The starting design is a 71-residue minibinder that rests its third and fourth helices, and the loop between them, against a short chain dehydrogenase from Rhodococcus kyotonensis. All structures and outcomes here come from prediction, not from experiment.

Target: MNSTVFVVDDHLGVGLEIAHELVRVGVQRIGFVSRDAGAGDAAATEIFRSASGVWALSASGDPDSPAEARRMVAELSASLGEPDVLVEVSDAPTAVRAELLQAMRSIGQGIVVDVGSNDEHGSSSGGVAMYSVNGAADAAKVVVARLRS

Starting binder: SKEELKDEFVERIKKSPKEELRKFLEEIKEEYGGVLTDEQIDEWVEFAGKMIIRHFATRVADYIVEGIEEQ

Computed backbone of the complex, before any changes:
Amino acid sequence: MNSTVFVVDDHLGVGLEIAHELVRVGVQRIGFVSRDAGAGDAAATEIFRSASGVWALSASGDPDSPAEARRMVAELSASLGEPDVLVEVSDAPTAVRAELLQAMRSIGQGIVVDVGSNDEHGSSSGGVAMYSVNGAADAAKVVVARLRS
Amino acid sequence: SKEELKDEFVERIKKSPKEELRKFLEEIKEEYGGVLTDEQIDEWVEFAGKMIIRHFATRVADYIVEGIEEQ
Repeated sequence: MNSTVFVVDDHLGVGLEIAHELVRVGVQRIGFVSRDAGAGDAAATEIFRSASGVWALSASGDPDSPAEARRMVAELSASLGEPDVLVEVSDAPTAVRAELLQAMRSIGQGIVVDVGSNDEHGSSSGGVAMYSVNGAADAAKVVVARLRS
Repeated sequence: SKEELKDEFVERIKKSPKEELRKFLEEIKEEYGGVLTDEQIDEWVEFAGKMIIRHFATRVADYIVEGIEEQ
């Protein structure tokens, strides 16, 4: 599976679980965005060590700062390619989400998965499929189903 | 220290074109048994130059240092 997934997670527990599930199903490029540089780097290191052929990187900064969001997305994209999928583990939309959603809508394709709700919903806007799920396994299933379709 | 060893490896990797990178990784494999495999070395030498060098060097150096500490 030749796709790039960015994971935004302030806490990096659930986001790391999701990344492991994605690697299990063949995702090979994962970019982490987190507030904590140490936690982000540790997560990327763990994923990089988990399987042959996978690359994981992190960028750190304030995901609610538009300028920092642009920087982090640009850095990760330069090494991993433009993401096909955003997975966001957050109670509220971030500036990283806004940056990526704008880019995805401009080309009319992309997948956004919001994690942490008990309510699971799907919709589509401007060619971007959007989902809300409540756990790591469900997030990975949605990503796989959409990437294979 | 761990940080100093990592910094040393990052700089070695950044300064190494593909042929020198392979030699460096083979040296690590010989000196620290069990840290690297032939498959990883082949993969990383092939992948070198396909991303921002700081990202590549940092990831590879981290992997090696963590592997050394696990022994």

The binder's W44, F47, M51 and F56 pack around the target's F48 and strand residue W55. On one side, binder I52 and H55 meet the target helix carrying E75, A78 and S79. On the other, binder R59, Y63 and E70 engage the helix running through target D41, T45, F48 and R49.

## Trial 1: Y63D

Y63D is a large predicted regression from the baseline, for now the starting design. On helix 4, Y63 packs against target F48 and R49 and makes a backbone hydrogen bond to R49. Aspartate could pair with arginine in principle, but no reliable pose emerges, suggesting that charge cannot replace the ring.

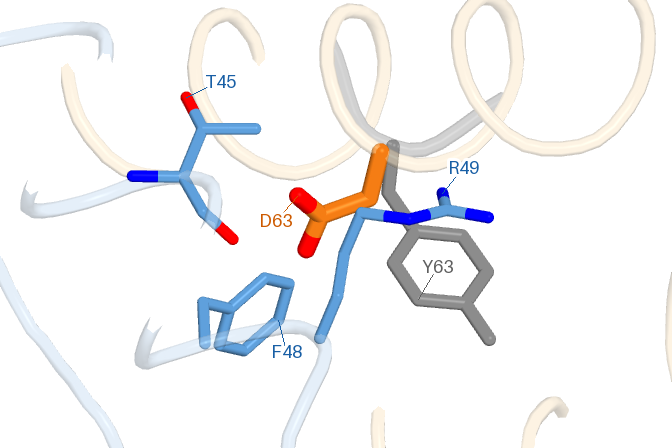
Y63D overlaid on the baseline pose near target T45, F48 and R49, with the old side chain gray, the new one orange and target residues blue. Only one of the repeated predictions is pictured each time, with dashes for its possible hydrogen bonds; only those that persist from model to model count as bonds in the text.

## Trial 2: E43M

With E43M, predicted binding is much weakened. E43, on helix 3, hydrogen-bonds to the backbone of target G53. Methionine is a poor hydrogen-bond partner, and the variant cannot be placed with confidence. A polar group may suit this spot better.

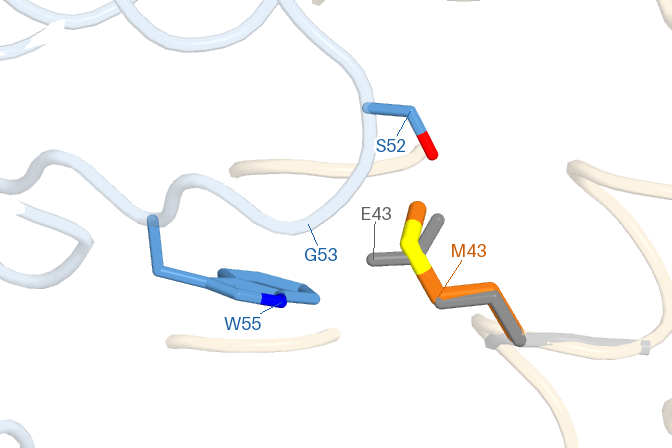
E43M overlaid on the baseline pose near target S52, G53 and W55.

## Trial 3: Y63E

For binding to the target, Y63E is predicted to be strongly detrimental. Glutamate reaches farther than aspartate, yet the pose is again uncertain. It too lacks the flat surface that tyrosine offers target F48 and R49.

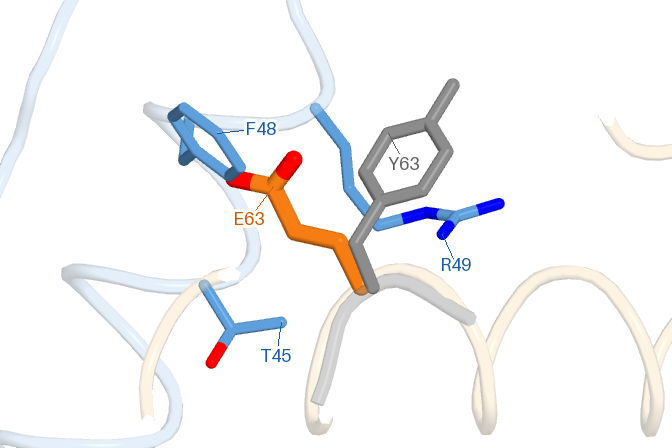
Y63E overlaid on the baseline pose near target T45, F48 and R49.

## Trial 4: K50L/Y63W

Predicted binding with K50L/Y63W worsens sharply, leaving no dependable pose. K50, on helix 3, only grazes target S79, and leucine removes its charge. Tryptophan keeps position 63 aromatic but may be too bulky beside target F48 and R49. Either substitution could be responsible.

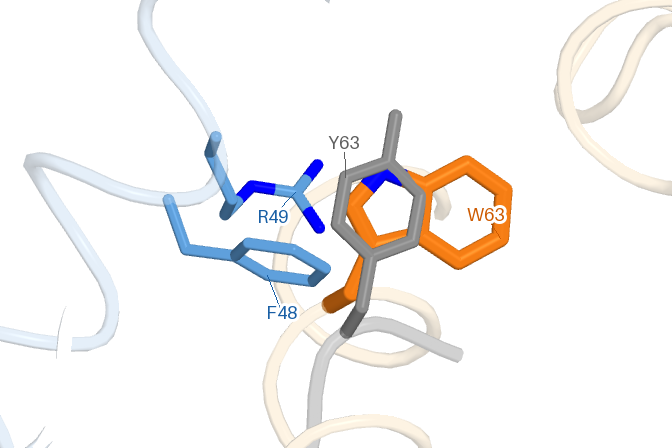
Y63W from this pair, overlaid on the baseline pose near target F48 and R49.

## Trial 5: H55W

With H55W, the binder is expected to hold the target far more loosely. H55, on helix 4, packs against target L57, E75 and S79 and hydrogen-bonds to S79. The variant has no trustworthy placement, perhaps because a double ring crowds this junction of strand and helix.

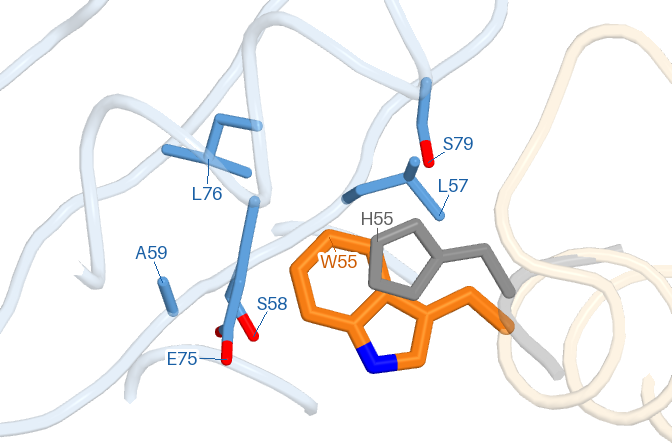
H55W on the binder among target L57, E75, L76 and S79.

## Trial 6: Y63N

Y63N marks a steep predicted regression, again without a settled pose. Asparagine is neutral, so the earlier acids' charge is unlikely to be the whole problem. All three give up tyrosine's broad surface against target F48 and R49.

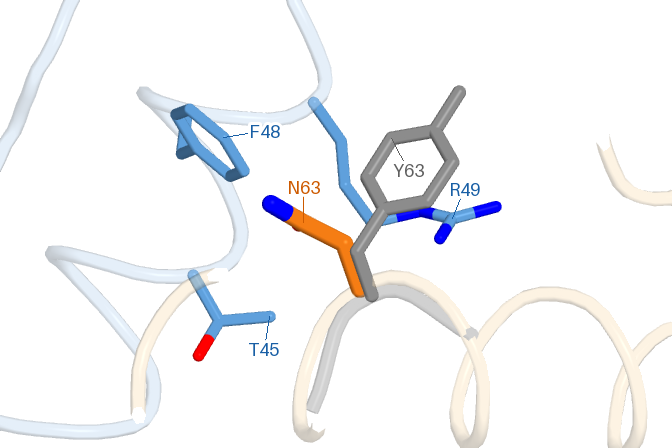
Y63N overlaid on the baseline pose near target T45, F48 and R49.

## Trial 7: F56M/E66L

For F56M/E66L, computed binding is greatly weakened and the pose is unresolved. Both positions lie on helix 4. Methionine replaces a ring that packs on target W55, while leucine removes a negative charge at the fringe of target R49. Both losses could matter, and this trial cannot separate them.

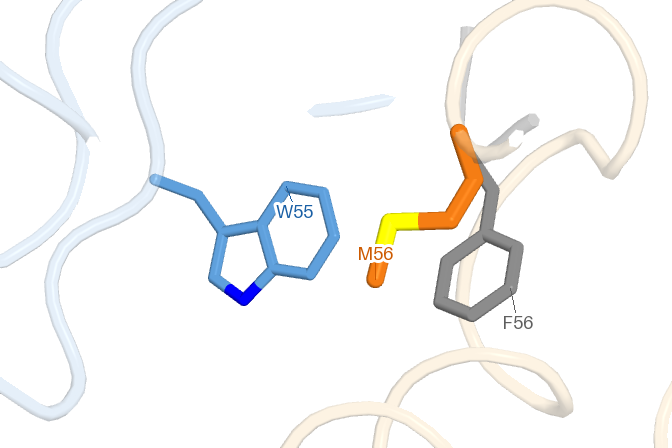
F56M from this pair, overlaid on the baseline pose beside target W55.

## Trial 8: I52S

I52S is predicted to be highly detrimental to binding. In the loop, I52 packs on target A78 and makes a backbone hydrogen bond to S79. Serine gives no convincing pose, which suggests that the branched hydrophobic side chain helps seat the loop.

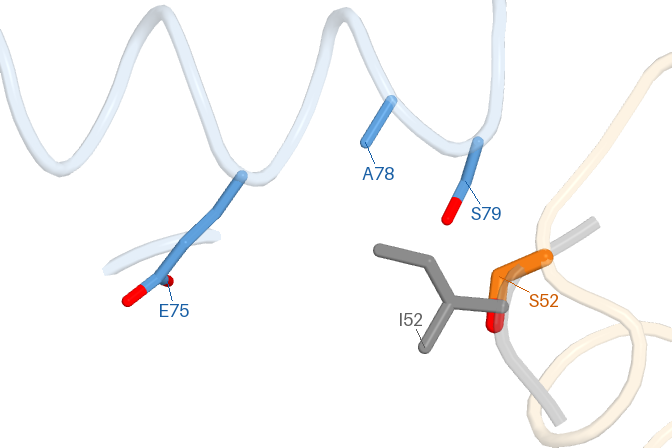
I52S near target E75, A78 and S79.

## Trial 9: F47L/D62N

Predicted binding with F47L/D62N improves, and this pair becomes part of the baseline. On helix 3, leucine packs on target W55 as phenylalanine did. On helix 4, D62 sat near the like-charged target D41, whereas neutral N62 makes no persistent contact. Relief of repulsion is a plausible reason, though neither substitution is tested alone.

Elsewhere, binder I52 gains packing on target E75. Binder E43 loses its bond to target G53, so that bond alone probably does not explain trial 2.

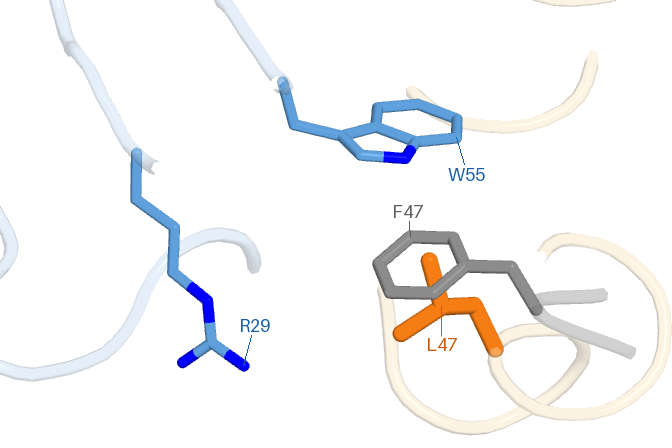
F47L from this pair, near target R29 and W55.

## Trial 10: R59A

With R59A, the binder is expected to grip the target far more tightly, and the substitution is carried forward. R59, on helix 4, formed a salt bridge with target D41, hydrogen-bonded to T45 and packed on F48 and W55. Alanine keeps only the packing.

Its neighbors gain, however: binder N62 now packs against and hydrogen-bonds to target T45, and binder H55 reaches target L76. Removing the long arginine may let the helix settle more snugly. A salt bridge is not necessarily worth the room it takes.

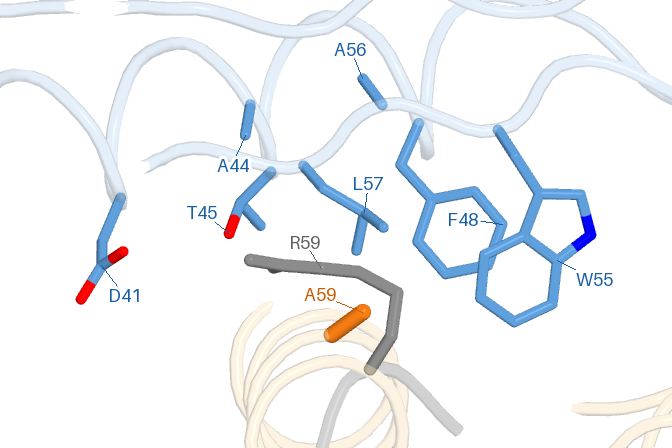
R59A near target D41, T45, F48 and W55.

## Trial 11: H55Q

H55Q is a predicted improvement and joins the baseline. Glutamine keeps histidine's hydrogen bond to target S79 and its packing on L57 and E75. It gives up packing on L76 and S79, and binder A59 loses touch with target W55. These contacts do not explain the gain, but a slim, flexible polar side chain may fit here better than either ring.

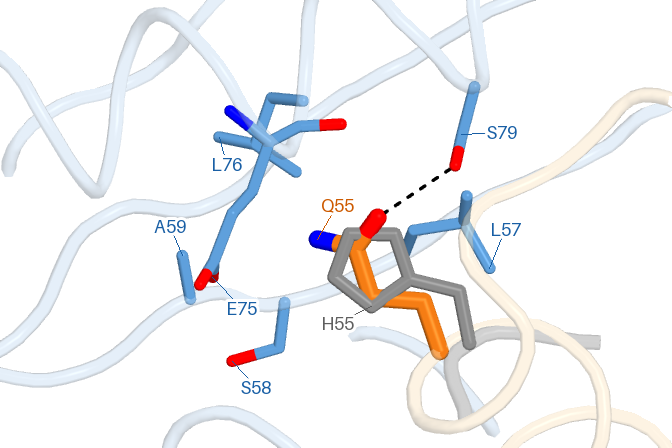
H55Q on the binder among target L57, E75, L76 and S79.

## Trial 12: Y63K

With Y63K, predicted binding is severely weakened and no clear pose survives. Lysine removes the ring from target F48 and R49, as other replacements did, and may also be repelled by R49.

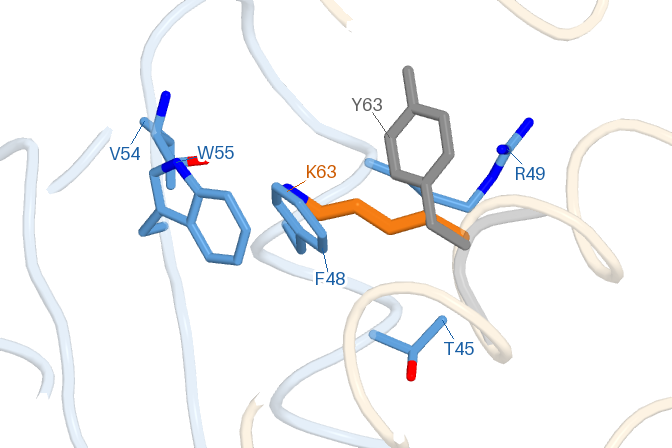
Y63K overlaid on the baseline pose near target T45, F48 and R49.

## Trial 13: W44F

For binding, W44F is computed to be very detrimental. In the baseline, W44 on helix 3 packs against both target F48 and W55. Phenylalanine leaves the placement in doubt, possibly because its smaller ring covers this aromatic pair less fully.

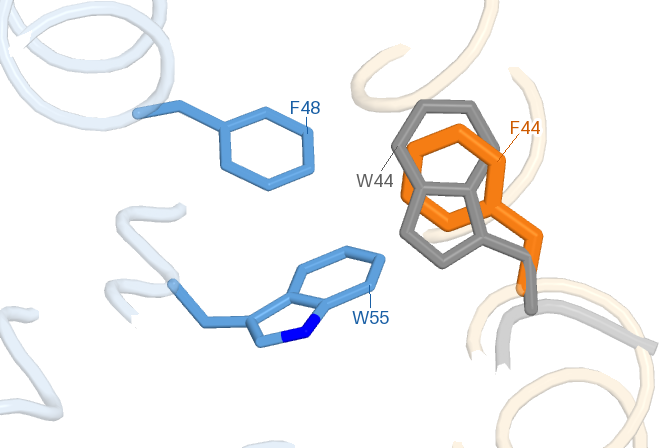
W44F overlaid on the baseline pose near target F48 and W55.

## Trial 14: Q40K/W44F

Predicted binding with Q40K/W44F worsens greatly. Q40, also on helix 3, has no lasting target contact, and lysine merely brushes target F48. This time F44 does pack on target F48 and W55, yet the design remains far behind. Touching the same residues as tryptophan does not appear to be enough.

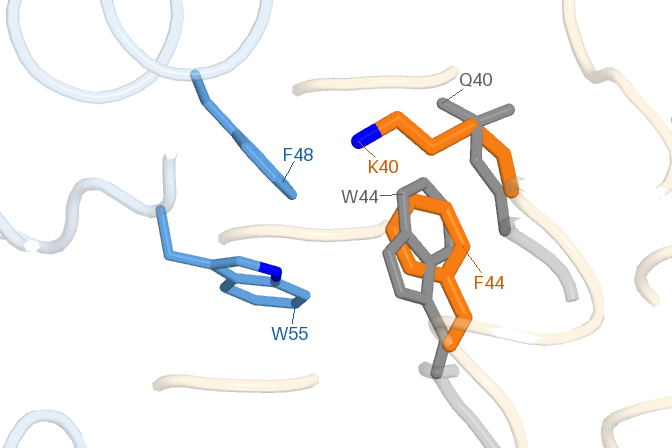
Q40K/W44F near target F48 and W55.

## Trial 15: A59R

With A59R, the binder is expected to bind far more loosely. The compact alanine against target F48 reverts to arginine, and the pose becomes unreliable. This agrees with trial 10 and supports the inference that the position favors a small side chain.

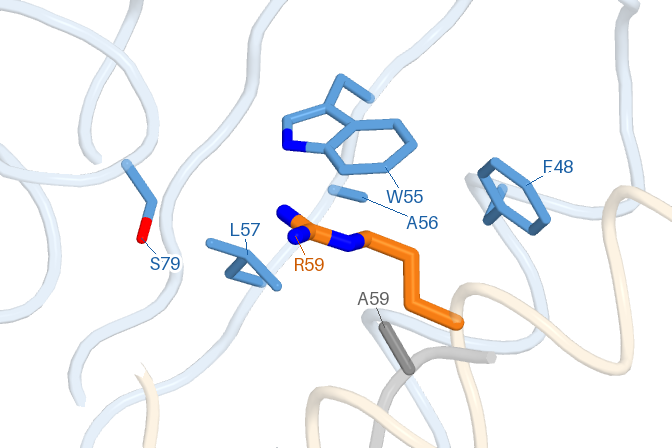
A59R on the binder, overlaid on the baseline pose near target F48, W55 and L57.

## Trial 16: Y63H

Y63H is a large predicted regression. Histidine retains the packing on target F48 and R49 and the backbone bond to R49, and even adds another hydrogen bond to R49. Meanwhile, binder E66 loses its packing on target T45. The contacts hardly account for so large a drop, but tyrosine's particular size and shape may matter.

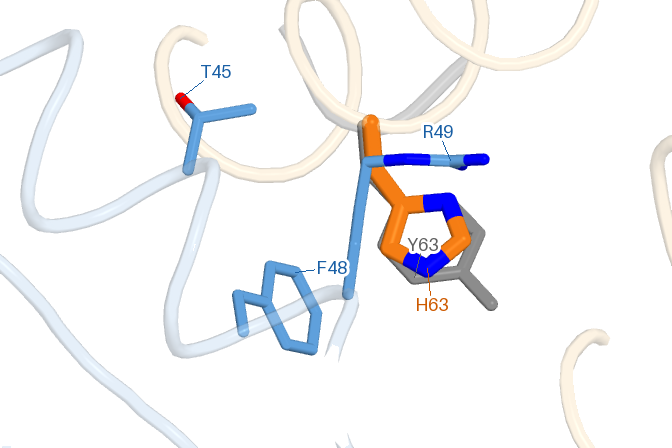
Y63H near target T45, F48 and R49.

## Trial 17: G67L

For G67L, predicted binding is much weakened, with no credible pose. G67, on helix 4, is only just in reach of target R49. Leucine may intrude on the space that this arginine occupies near binder Y63 and E70.

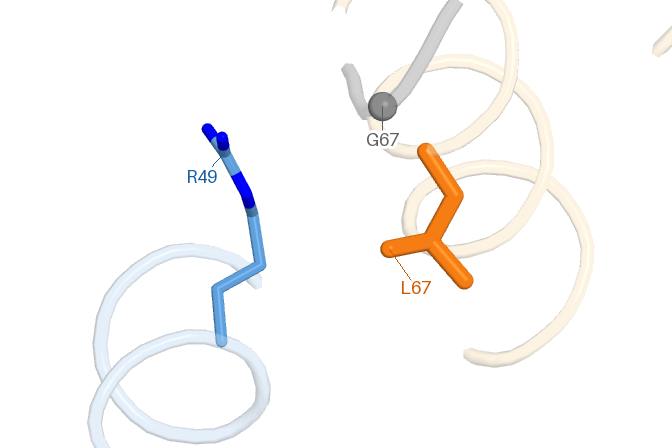
G67L overlaid on the baseline pose beside target R49.

## What the target wants

The best design is the baseline reached in trial 11, F47L/H55Q/R59A/D62N. It has a confidently modelled interface and is predicted to bind far better than the start.

Final binder: SKEELKDEFVERIKKSPKEELRKFLEEIKEEYGGVLTDEQIDEWVELAGKMIIRQFATAVANYIVEGIEEQ

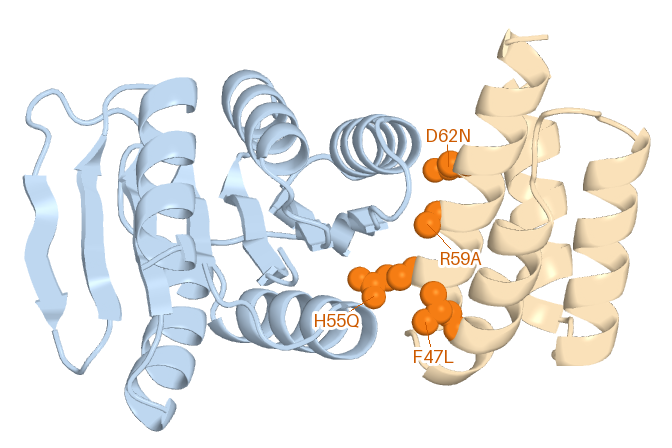
The final complex, with the target pale blue, the binder pale orange and side chains that differ from the start as orange spheres.

The predictions favor hydrophobic cover for target F48 and W55, supplied by binder W44, L47, M51 and F56, with tryptophan preferred to phenylalanine at 44. They also favor tyrosine at 63, against target F48 and R49, over every replacement tried.

Toward target E75, A78 and S79, they favor hydrophobic isoleucine at binder position 52 and slim, polar glutamine at 55. Small residues are preferred at 59 and 67. Neutral N62 bonds to target T45, although its benefit is never isolated from that of L47.

Polar contacts complete the modelled interface. Binder E43, preferred to methionine, now hydrogen-bonds to target W55. Binder E70 pairs with target R49, and binder R54 with target E75, despite lying near the like-charged target R71. Those two salt bridges are untested by substitution.

The predictions argue against bulk at binder positions 55, 59 and 67, against shrinking 44, 52 or 63, and probably against an acid facing target D41. Overall, they favor a close fit over extra salt bridges or hydrogen bonds.